Target, an I78 family peptidase inhibitor from Pseudomonas: MTITIQPHYTDNEIVEMISDVIGLPYTDALREDVEARTLRIVRPDGPGHITTKDLRPERINLIVDDLQVIVDIKFY

Starting binder, a nanobody numbered sequentially along its chain: QVQLVESGGGLVQPGGSLRLSCAASGISIRGKNLGWYRQAPGKQRELVARSLKDGTTAYADSVKGRFTISRDNDKSTVYLQMNSLKPEDTAVYYCNILTIDSETKRPEESWGQGTQVTVSS

This is the structural model for those sequences.
Amino acid sequence: MTITIQPHYTDNEIVEMISDVIGLPYTDALREDVEARTLRIVRPDGPGHITTKDLRPERINLIVDDLQVIVDIKFY
Amino acid sequence: QVQLVESGGGLVQPGGSLRLSCAASGISIRGKNLGWYRQAPGKQRELVARSLKDGTTAYADSVKGRFTISRDNDKSTVYLQMNSLKPEDTAVYYCNILTIDSETKRPEESWGQGTQVTVSS
Repeated sequence: MTITIQPHYTDNEIVEMISDVIGLPYTDALREDVEARTLRIVRPDGPGHITTKDLRPERINLIVDDLQVIVDIKFY
Repeated sequence: QVQLVESGGGLVQPGGSLRLSCAASGISIRGKNLGWYRQAPGKQRELVARSLKDGTTAYADSVKGRFTISRDNDKSTVYLQMNSLKPEDTAVYYCNILTIDSETKRPEESWGQGTQVTVSS
């Protein structure tokens, strides 16, 4: 039996790592960068974005406003 | 304690202009995301304009070309120049600042009490 230990960041550690994206325009390039930095699945959520209703506690949601500016980071 | 106070609203005829001001105290607006929202009776509050922390601006389609957001960091004041006003611009206008709590790194929003703009003949 092989046990693999991977770095695991808590939600608060993730927020500290990427809080600098809050206040920036959302882009797909930014999403890909956040995925690479956090090793988590990332999606935008808010006006203009269609998202599923499933809950994934490790998924990063970049919350955008009507002008596509990231205003929050949530996990669901 | 952060406080935001809007001023400059009033009654104006269609085609007129107004300049709204939002004085911020208890915080520097330098490098922050600033916004103007509006809410008409019976409608949801809507985002009108943002001055982003990276120095760019963004506008709702309904106001593009007519409204201009600006800031004076030294006076801690945010402005909204509104030209070519229409009856549908009638609303209470609120300024907003988006900040990051230094300990939690979570976003926080602060809101003013609003200033009434009425566009009527």

The site on the target spans a helix (Asn12, Val15, Glu16, Ser19), a loop (Ile22 to Pro25), and a second loop and strands (Asp65 to Asp72). The binder's CDR1 and CDR2 meet the first loop, CDR2 and framework Leu47 cover the area around target Leu67, and CDR3 reaches from target Val71 to the helix.

Nothing here is measured; every structure and effect is a prediction. Each trial modifies the parent sequence, the best design so far, and its substitutions carry forward only if they improve on it.

## Trial 1

Tryptophan in place of Arg50, valine in place of Leu98 and lysine in place of Pro107: likely a far poorer binder than the parent sequence. No reliable pose emerges, so only the old contacts offer clues. Binder Arg50 forms a salt bridge with target Asp65, which tryptophan cannot supply. Leu98 and Pro107 lie against target Val71 and Ile22, respectively, hydrophobic surfaces that may tolerate a charged lysine poorly.

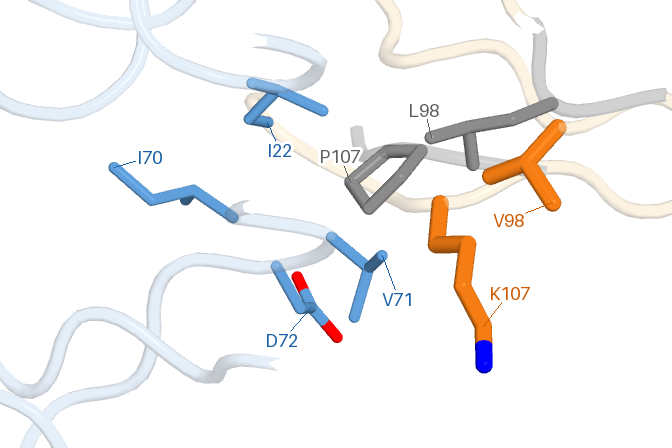
Lysine at 107 and valine at 98, overlaid on the parent pose near target Ile22, Val71 and Asp72, with old side chains gray, new ones orange and target residues blue. Dashes in these pictures mark polar contacts in a single prediction; the discussion ignores those that don't recur across predictions.

## Trial 2

For the variant with asparagine in place of Arg50, phenylalanine in place of Ala58 and methionine in place of Arg106, the computed verdict is strongly detrimental. Its placement is uncertain. The target loses both its salt-bridge partner at Asp65 and Arg106's hydrogen bonds to Asn12 and the Ile73 backbone. Phenylalanine may also crowd target Leu67, where the small alanine rests.

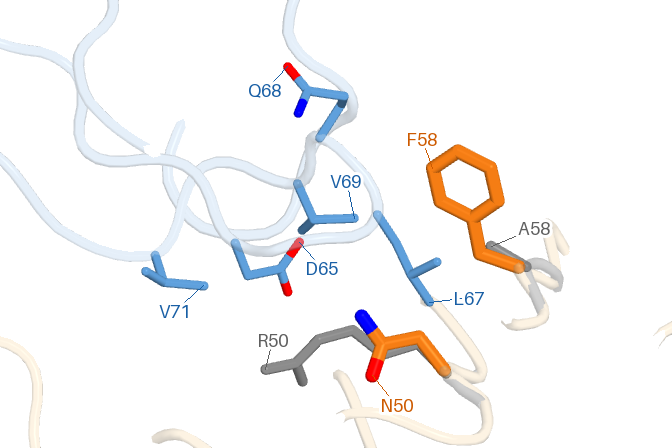
Asparagine at 50 and phenylalanine at 58, overlaid on the parent pose near target Asp65, Leu67 and Val69.

## Trial 3

Relative to the parent sequence, proline in place of Arg50, tryptophan in place of Tyr59 and lysine in place of Arg106 are predicted to weaken the association greatly. The model cannot settle on a complex. Proline gives up the salt bridge and may distort the binder's strand, while Tyr59 only grazes target Leu67. Every replacement of Arg50 has had company, so its importance remains an inference.

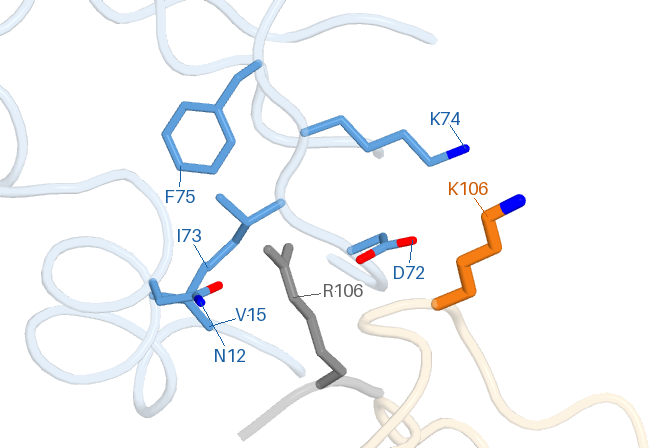
Lysine at 106, overlaid on the parent pose near target Asn12, Val15 and Ile73.

## Trial 4

Lysine in place of Asp54, arginine in place of Ile100 and phenylalanine in place of Pro107: expected to bind far less well than the parent sequence. The pose is unreliable. Binder Ile100 and Pro107 both cover target Ile22, a nonpolar patch that may suit neither a charge nor a bulky ring. Asp54 only skims target Leu24 and Pro25.

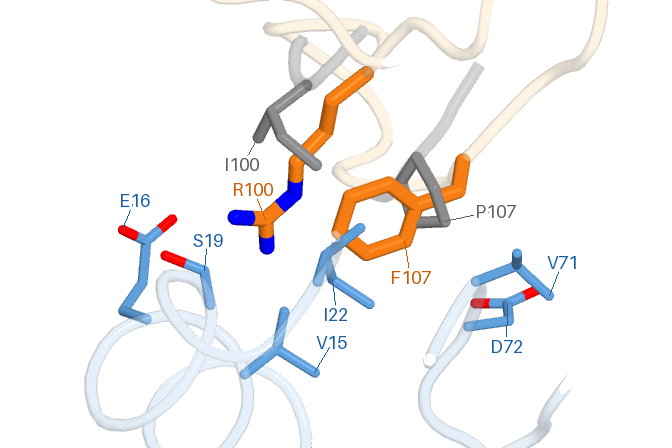
Phenylalanine at 107 and arginine at 100, with target Ser19, Ile22, Val71 and Asp72.

## Trial 5

The variant with arginine in place of Asn33, aspartate in place of Leu52 and glutamate in place of Leu98 scores as severely detrimental in the model. No convincing complex forms. In the parent, Asn33 hydrogen-bonds to the target's Gly23 backbone, Leu52 contacts target Pro25 and Val69, and Leu98 contacts target Val71. Burying charges against this largely nonpolar surface is probably costly.

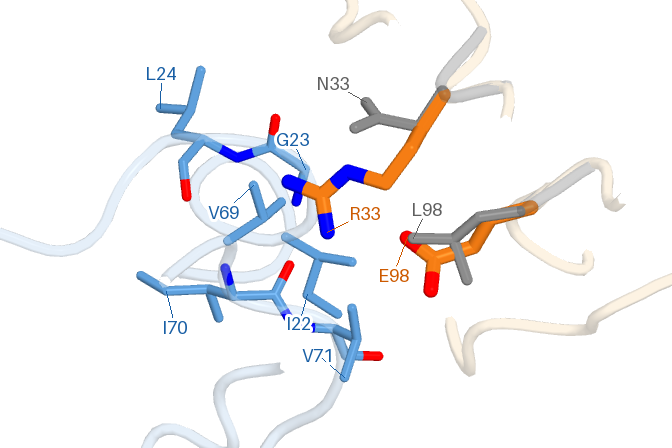
Arginine at 33 and glutamate at 98, overlaid on the parent pose near target Gly23, Val69 and Val71.

## Trial 6

Compared with the parent sequence, threonine in place of Tyr59 and arginine in place of Ile100 sharply weaken the predicted association. The binder has no dependable placement. Since Tyr59 is peripheral, suspicion falls on the charge introduced beside target Ile22, although threonine could also disturb the binder's own fold.

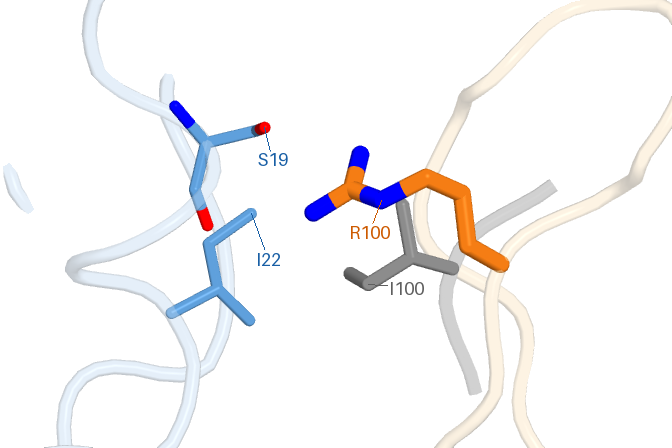
Arginine at 100, overlaid on the parent pose near target Ser19 and Ile22.

## Trial 7

Lysine in place of Leu52 and asparagine in place of Lys105: likely a much poorer binder than the parent sequence. The docking is uncertain. Lysine puts a charge where leucine meets target Pro25 and Val69, and asparagine may be too short and polar to reproduce Lys105's packing against target Glu16.

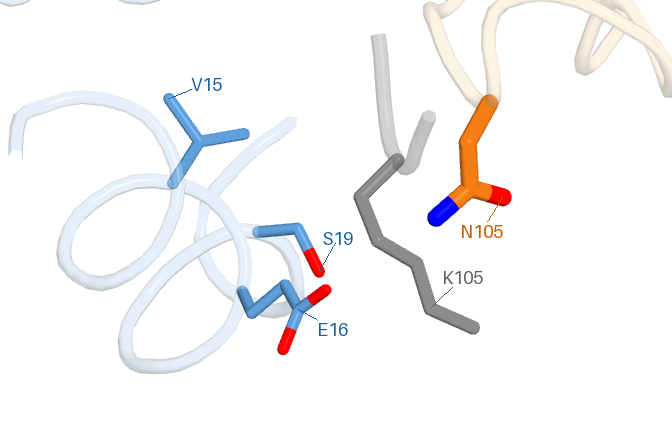
Asparagine at 105, overlaid on the parent pose near target Val15, Glu16 and Ser19.

## Trial 8

With valine in place of Leu52, serine in place of Arg106 and lysine in place of Pro107, the modelled verdict is strongly detrimental. No trustworthy pose results. Valine stays hydrophobic but may not span target Pro25 and Val69. Serine lacks arginine's reach toward the target helix, and lysine again brings charge near target Ile22.

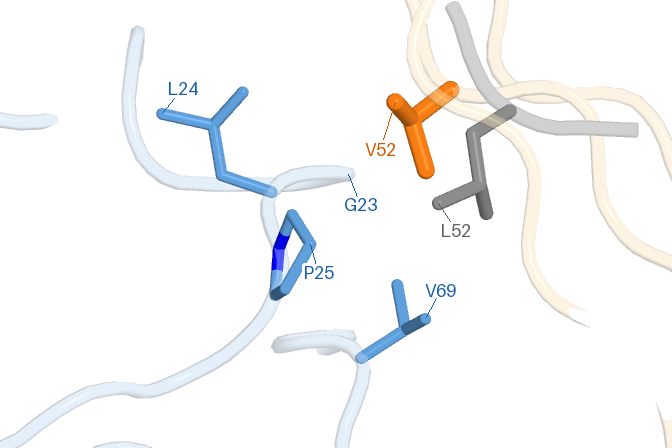
Valine at 52, with target Gly23, Leu24, Pro25 and Val69.

## Trial 9

Relative to the parent sequence, arginine in place of Asn33, aspartate in place of Lys53 and tyrosine in place of Leu98 are expected to loosen the association greatly. The complex is poorly defined. Binder Lys53 hydrogen-bonds to the backbone of target Asp20 and Ile22, where a negative charge may be unwelcome. Arginine and tyrosine could overfill the space by target Gly23 and Val71.

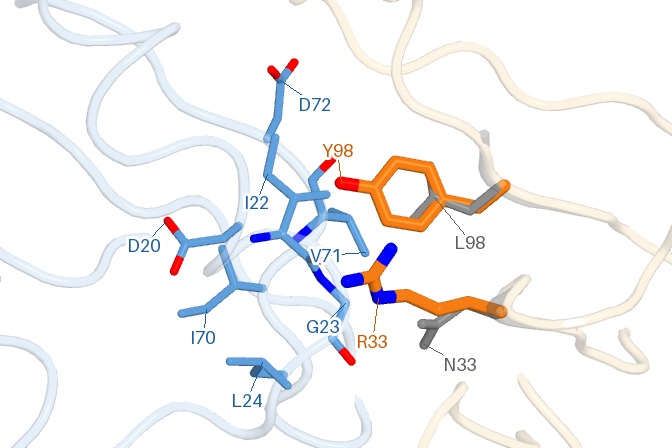
Tyrosine at 98 and arginine at 33, overlaid on the parent pose near target Ile22, Gly23 and Val71.

## Trial 10

Methionine in place of Ala58 and isoleucine in place of Pro107: predicted to be a far poorer binder than the parent sequence. The model finds no firm pose. Both replacements are nonpolar, so shape is a likelier problem than polarity. Methionine needs more room at target Leu67, and proline's rigidity may help hold CDR3 against target Ile22 and Asp72.

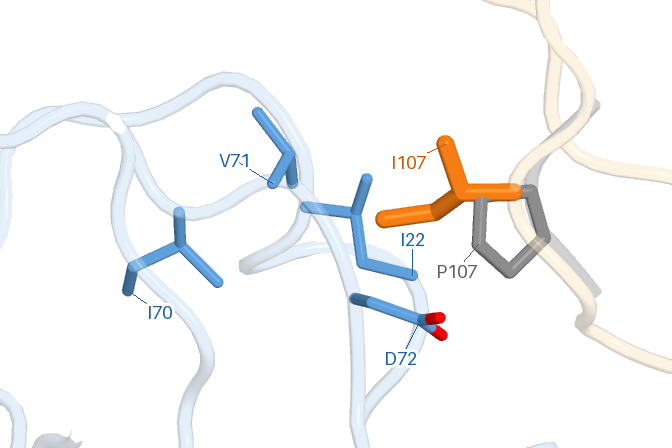
Isoleucine at 107, overlaid on the parent pose near target Ile22, Val71 and Asp72.

## Trial 11

The variant with serine in place of Asn33 and valine in place of Ala58 is computed to be highly detrimental. Its binding mode is unresolved. Serine may fill too little of the space beside target Gly23, or branched valine may fit badly against target Leu67. The trial cannot separate these possibilities.

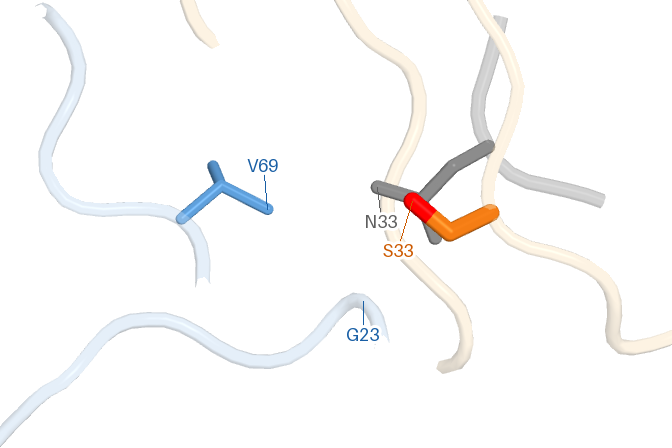
Serine at 33, with target Gly23 and Val69.

## Trial 12

Against the parent sequence, isoleucine in place of Leu98 and arginine in place of Lys105 greatly weaken the modelled association. No credible pose appears. Both substitutions preserve the chemistry facing target Val71 and Glu16, and the old contacts do not explain so large a loss.

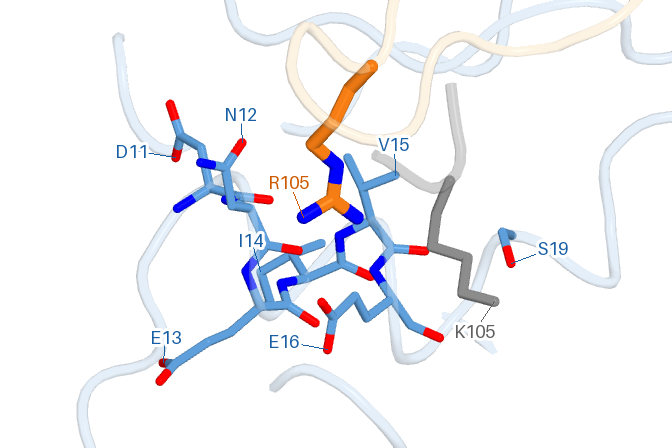
Arginine at 105, overlaid on the parent pose near target Asn12, Val15, Glu16 and Ser19.

## Trial 13

Methionine in place of each of Lys53, Tyr59 and Arg106: likely a far weaker binder than the parent sequence. Placement is again doubtful. Methionine cannot donate the side-chain hydrogen bonds that Lys53 and Arg106 offer the target's loop and helix. Losing them together may matter, though neither is thereby shown to be essential.

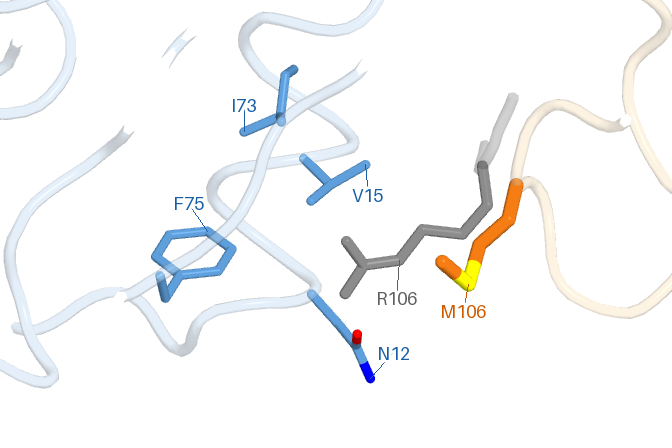
Methionine at 106, overlaid on the parent pose near target Asn12, Val15 and Ile73.

## Trial 14

For isoleucine in place of Leu52, serine in place of Asp54 and isoleucine in place of Leu98, the predicted verdict is strongly detrimental. The pose is not dependable, and the starting design remains the parent sequence. Isoleucine branches closer to the backbone than leucine, which might spoil position 52's fit against target Pro25 and Val69. The contacts give no clearer explanation.

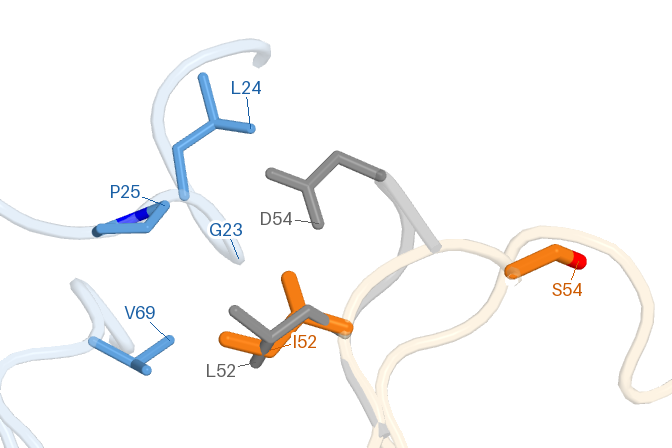
Isoleucine at 52 and serine at 54, overlaid on the parent pose near target Leu24, Pro25 and Val69.

## Trial 15

Relative to the parent sequence, serine in place of Thr56, valine in place of Ile100 and phenylalanine in place of Lys105 are predicted to strengthen the association greatly. Where lysine lies against target Glu16 alone, phenylalanine also covers Val15 and Ser19. A broad ring lying along the helix is a plausible source of the gain, though it is not tested separately.

Binder Val100 keeps the contact with target Ile22, and Pro107 now reaches target Val71. Position 56 has no stable contact before or after. All three substitutions enter the parent sequence.

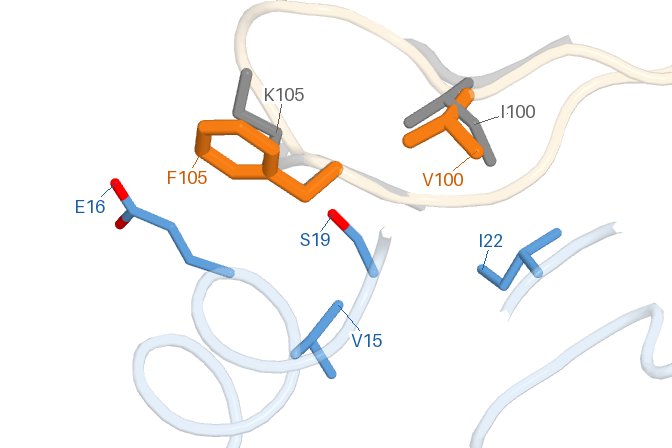
Phenylalanine at 105 and valine at 100, with target Val15, Glu16, Ser19 and Ile22.

## Trial 16

Leucine in place of Asn33 and isoleucine in place of Leu98: likely a better binder than the parent sequence. Leucine gives up the hydrogen bond to target Gly23 but still rests on that residue and extends to Val69, suggesting that nonpolar filling is worth more here. Ile98 holds target Val71 but drops the parent's contact with Ile22. Its presence in the losses of trials 12 and 14 therefore does not make it harmful in every setting.

Elsewhere, binder Lys53 gains packing on target Ile22, and Arg106 hydrogen-bonds to target Asn12 while releasing the Ile73 backbone. Phe105 loses touch with target Ser19, and Pro107 with target Val71. Both substitutions carry forward.

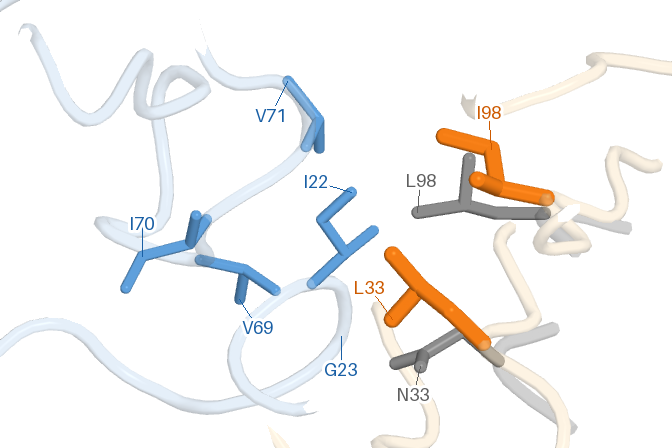
Leucine at 33 and isoleucine at 98, with target Ile22, Gly23, Val69 and Val71.

## Trial 17

The variant with threonine in place of Lys53 and alanine in place of Thr99 earns a computed verdict of beneficial. Threonine gives up lysine's hydrogen bonds to the target's Asp20 and Ile22 backbone and its packing on Ile22 and Leu24. It keeps the packing and main-chain hydrogen bond with target Gly23, and adds a side-chain bond to that residue's backbone.

A short hydroxyl-bearing side chain may anchor this loop with less loss of flexibility than lysine. Position 99 makes no lasting target contact either way, but could contribute indirectly. Both substitutions are kept.

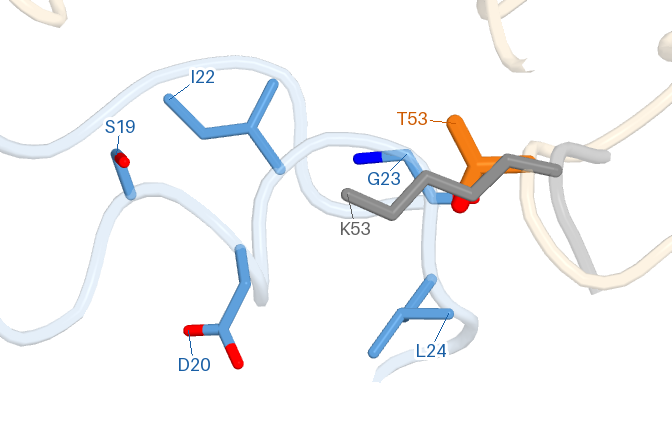
Threonine at 53, with target Asp20, Ile22, Gly23 and Leu24.

## Trial 18

Compared with the parent sequence, methionine in place of Phe105, proline in place of Arg106 and leucine in place of Pro107 are predicted to weaken the association greatly. Methionine keeps target Val15 but loses Glu16. Arg106 by now only brushes target Asn12, and proline makes no persistent contact. Leu107 still meets target Ile22 and Asp72. Reduced helix coverage, or a CDR3 reshaped by the shifted proline, could account for the loss. The substitutions are discarded.

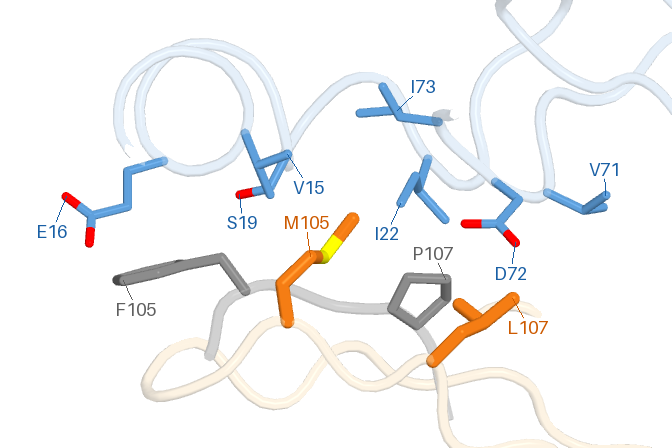
Methionine at 105 and leucine at 107, with target Val15, Glu16, Ile22 and Asp72.

## What the predictions favor

The best design comes from trial 17. It is predicted to bind far better than the start, with a confidently modelled interface.

Final sequence: QVQLVESGGGLVQPGGSLRLSCAASGISIRGKLLGWYRQAPGKQRELVARSLTDGSTAYADSVKGRFTISRDNDKSTVYLQMNSLKPEDTAVYYCNIIAVDSETFRPEESWGQGTQVTVSS

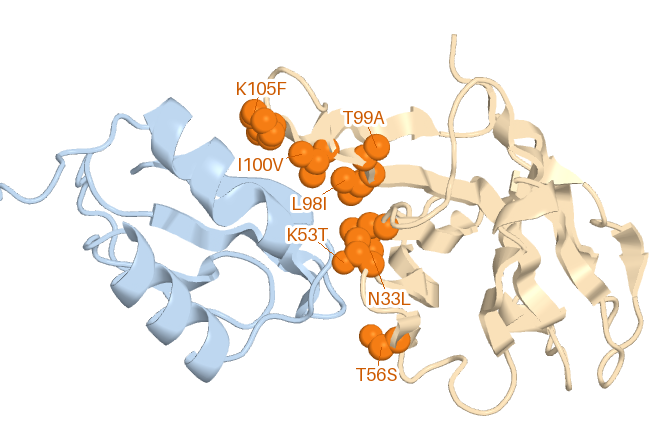
The final complex, with the target pale blue, the binder pale orange and side chains that differ from the start as orange spheres.

The predictions favor medium-sized aliphatic side chains over the target's hydrophobic center. Binder Leu33 and Leu52 meet target Val69 and the Gly23 to Pro25 loop, Ile98 meets target Val71, and Val100 and Pro107 cover target Ile22. The target helix appears to suit an aromatic ring at binder position 105, across Val15 and Glu16.

The favored polar anchors are binder Arg50, paired with target Asp65, and Thr53, bonded to the target's Gly23 backbone. Beside them, binder Leu47 and the small Ala58 cover target Leu67, and Asp54 rests against target Leu24.

The things to avoid are new charges at binder positions 33, 52, 98, 100 and 107, larger residues at 58, and replacing Arg50, Leu52 or Pro107. Every variant with such a change is predicted to bind far worse. Arg106 also changes only in losing variants, although it makes little contact in the final model. Because substitutions always come in groups, these preferences for individual positions remain inferences.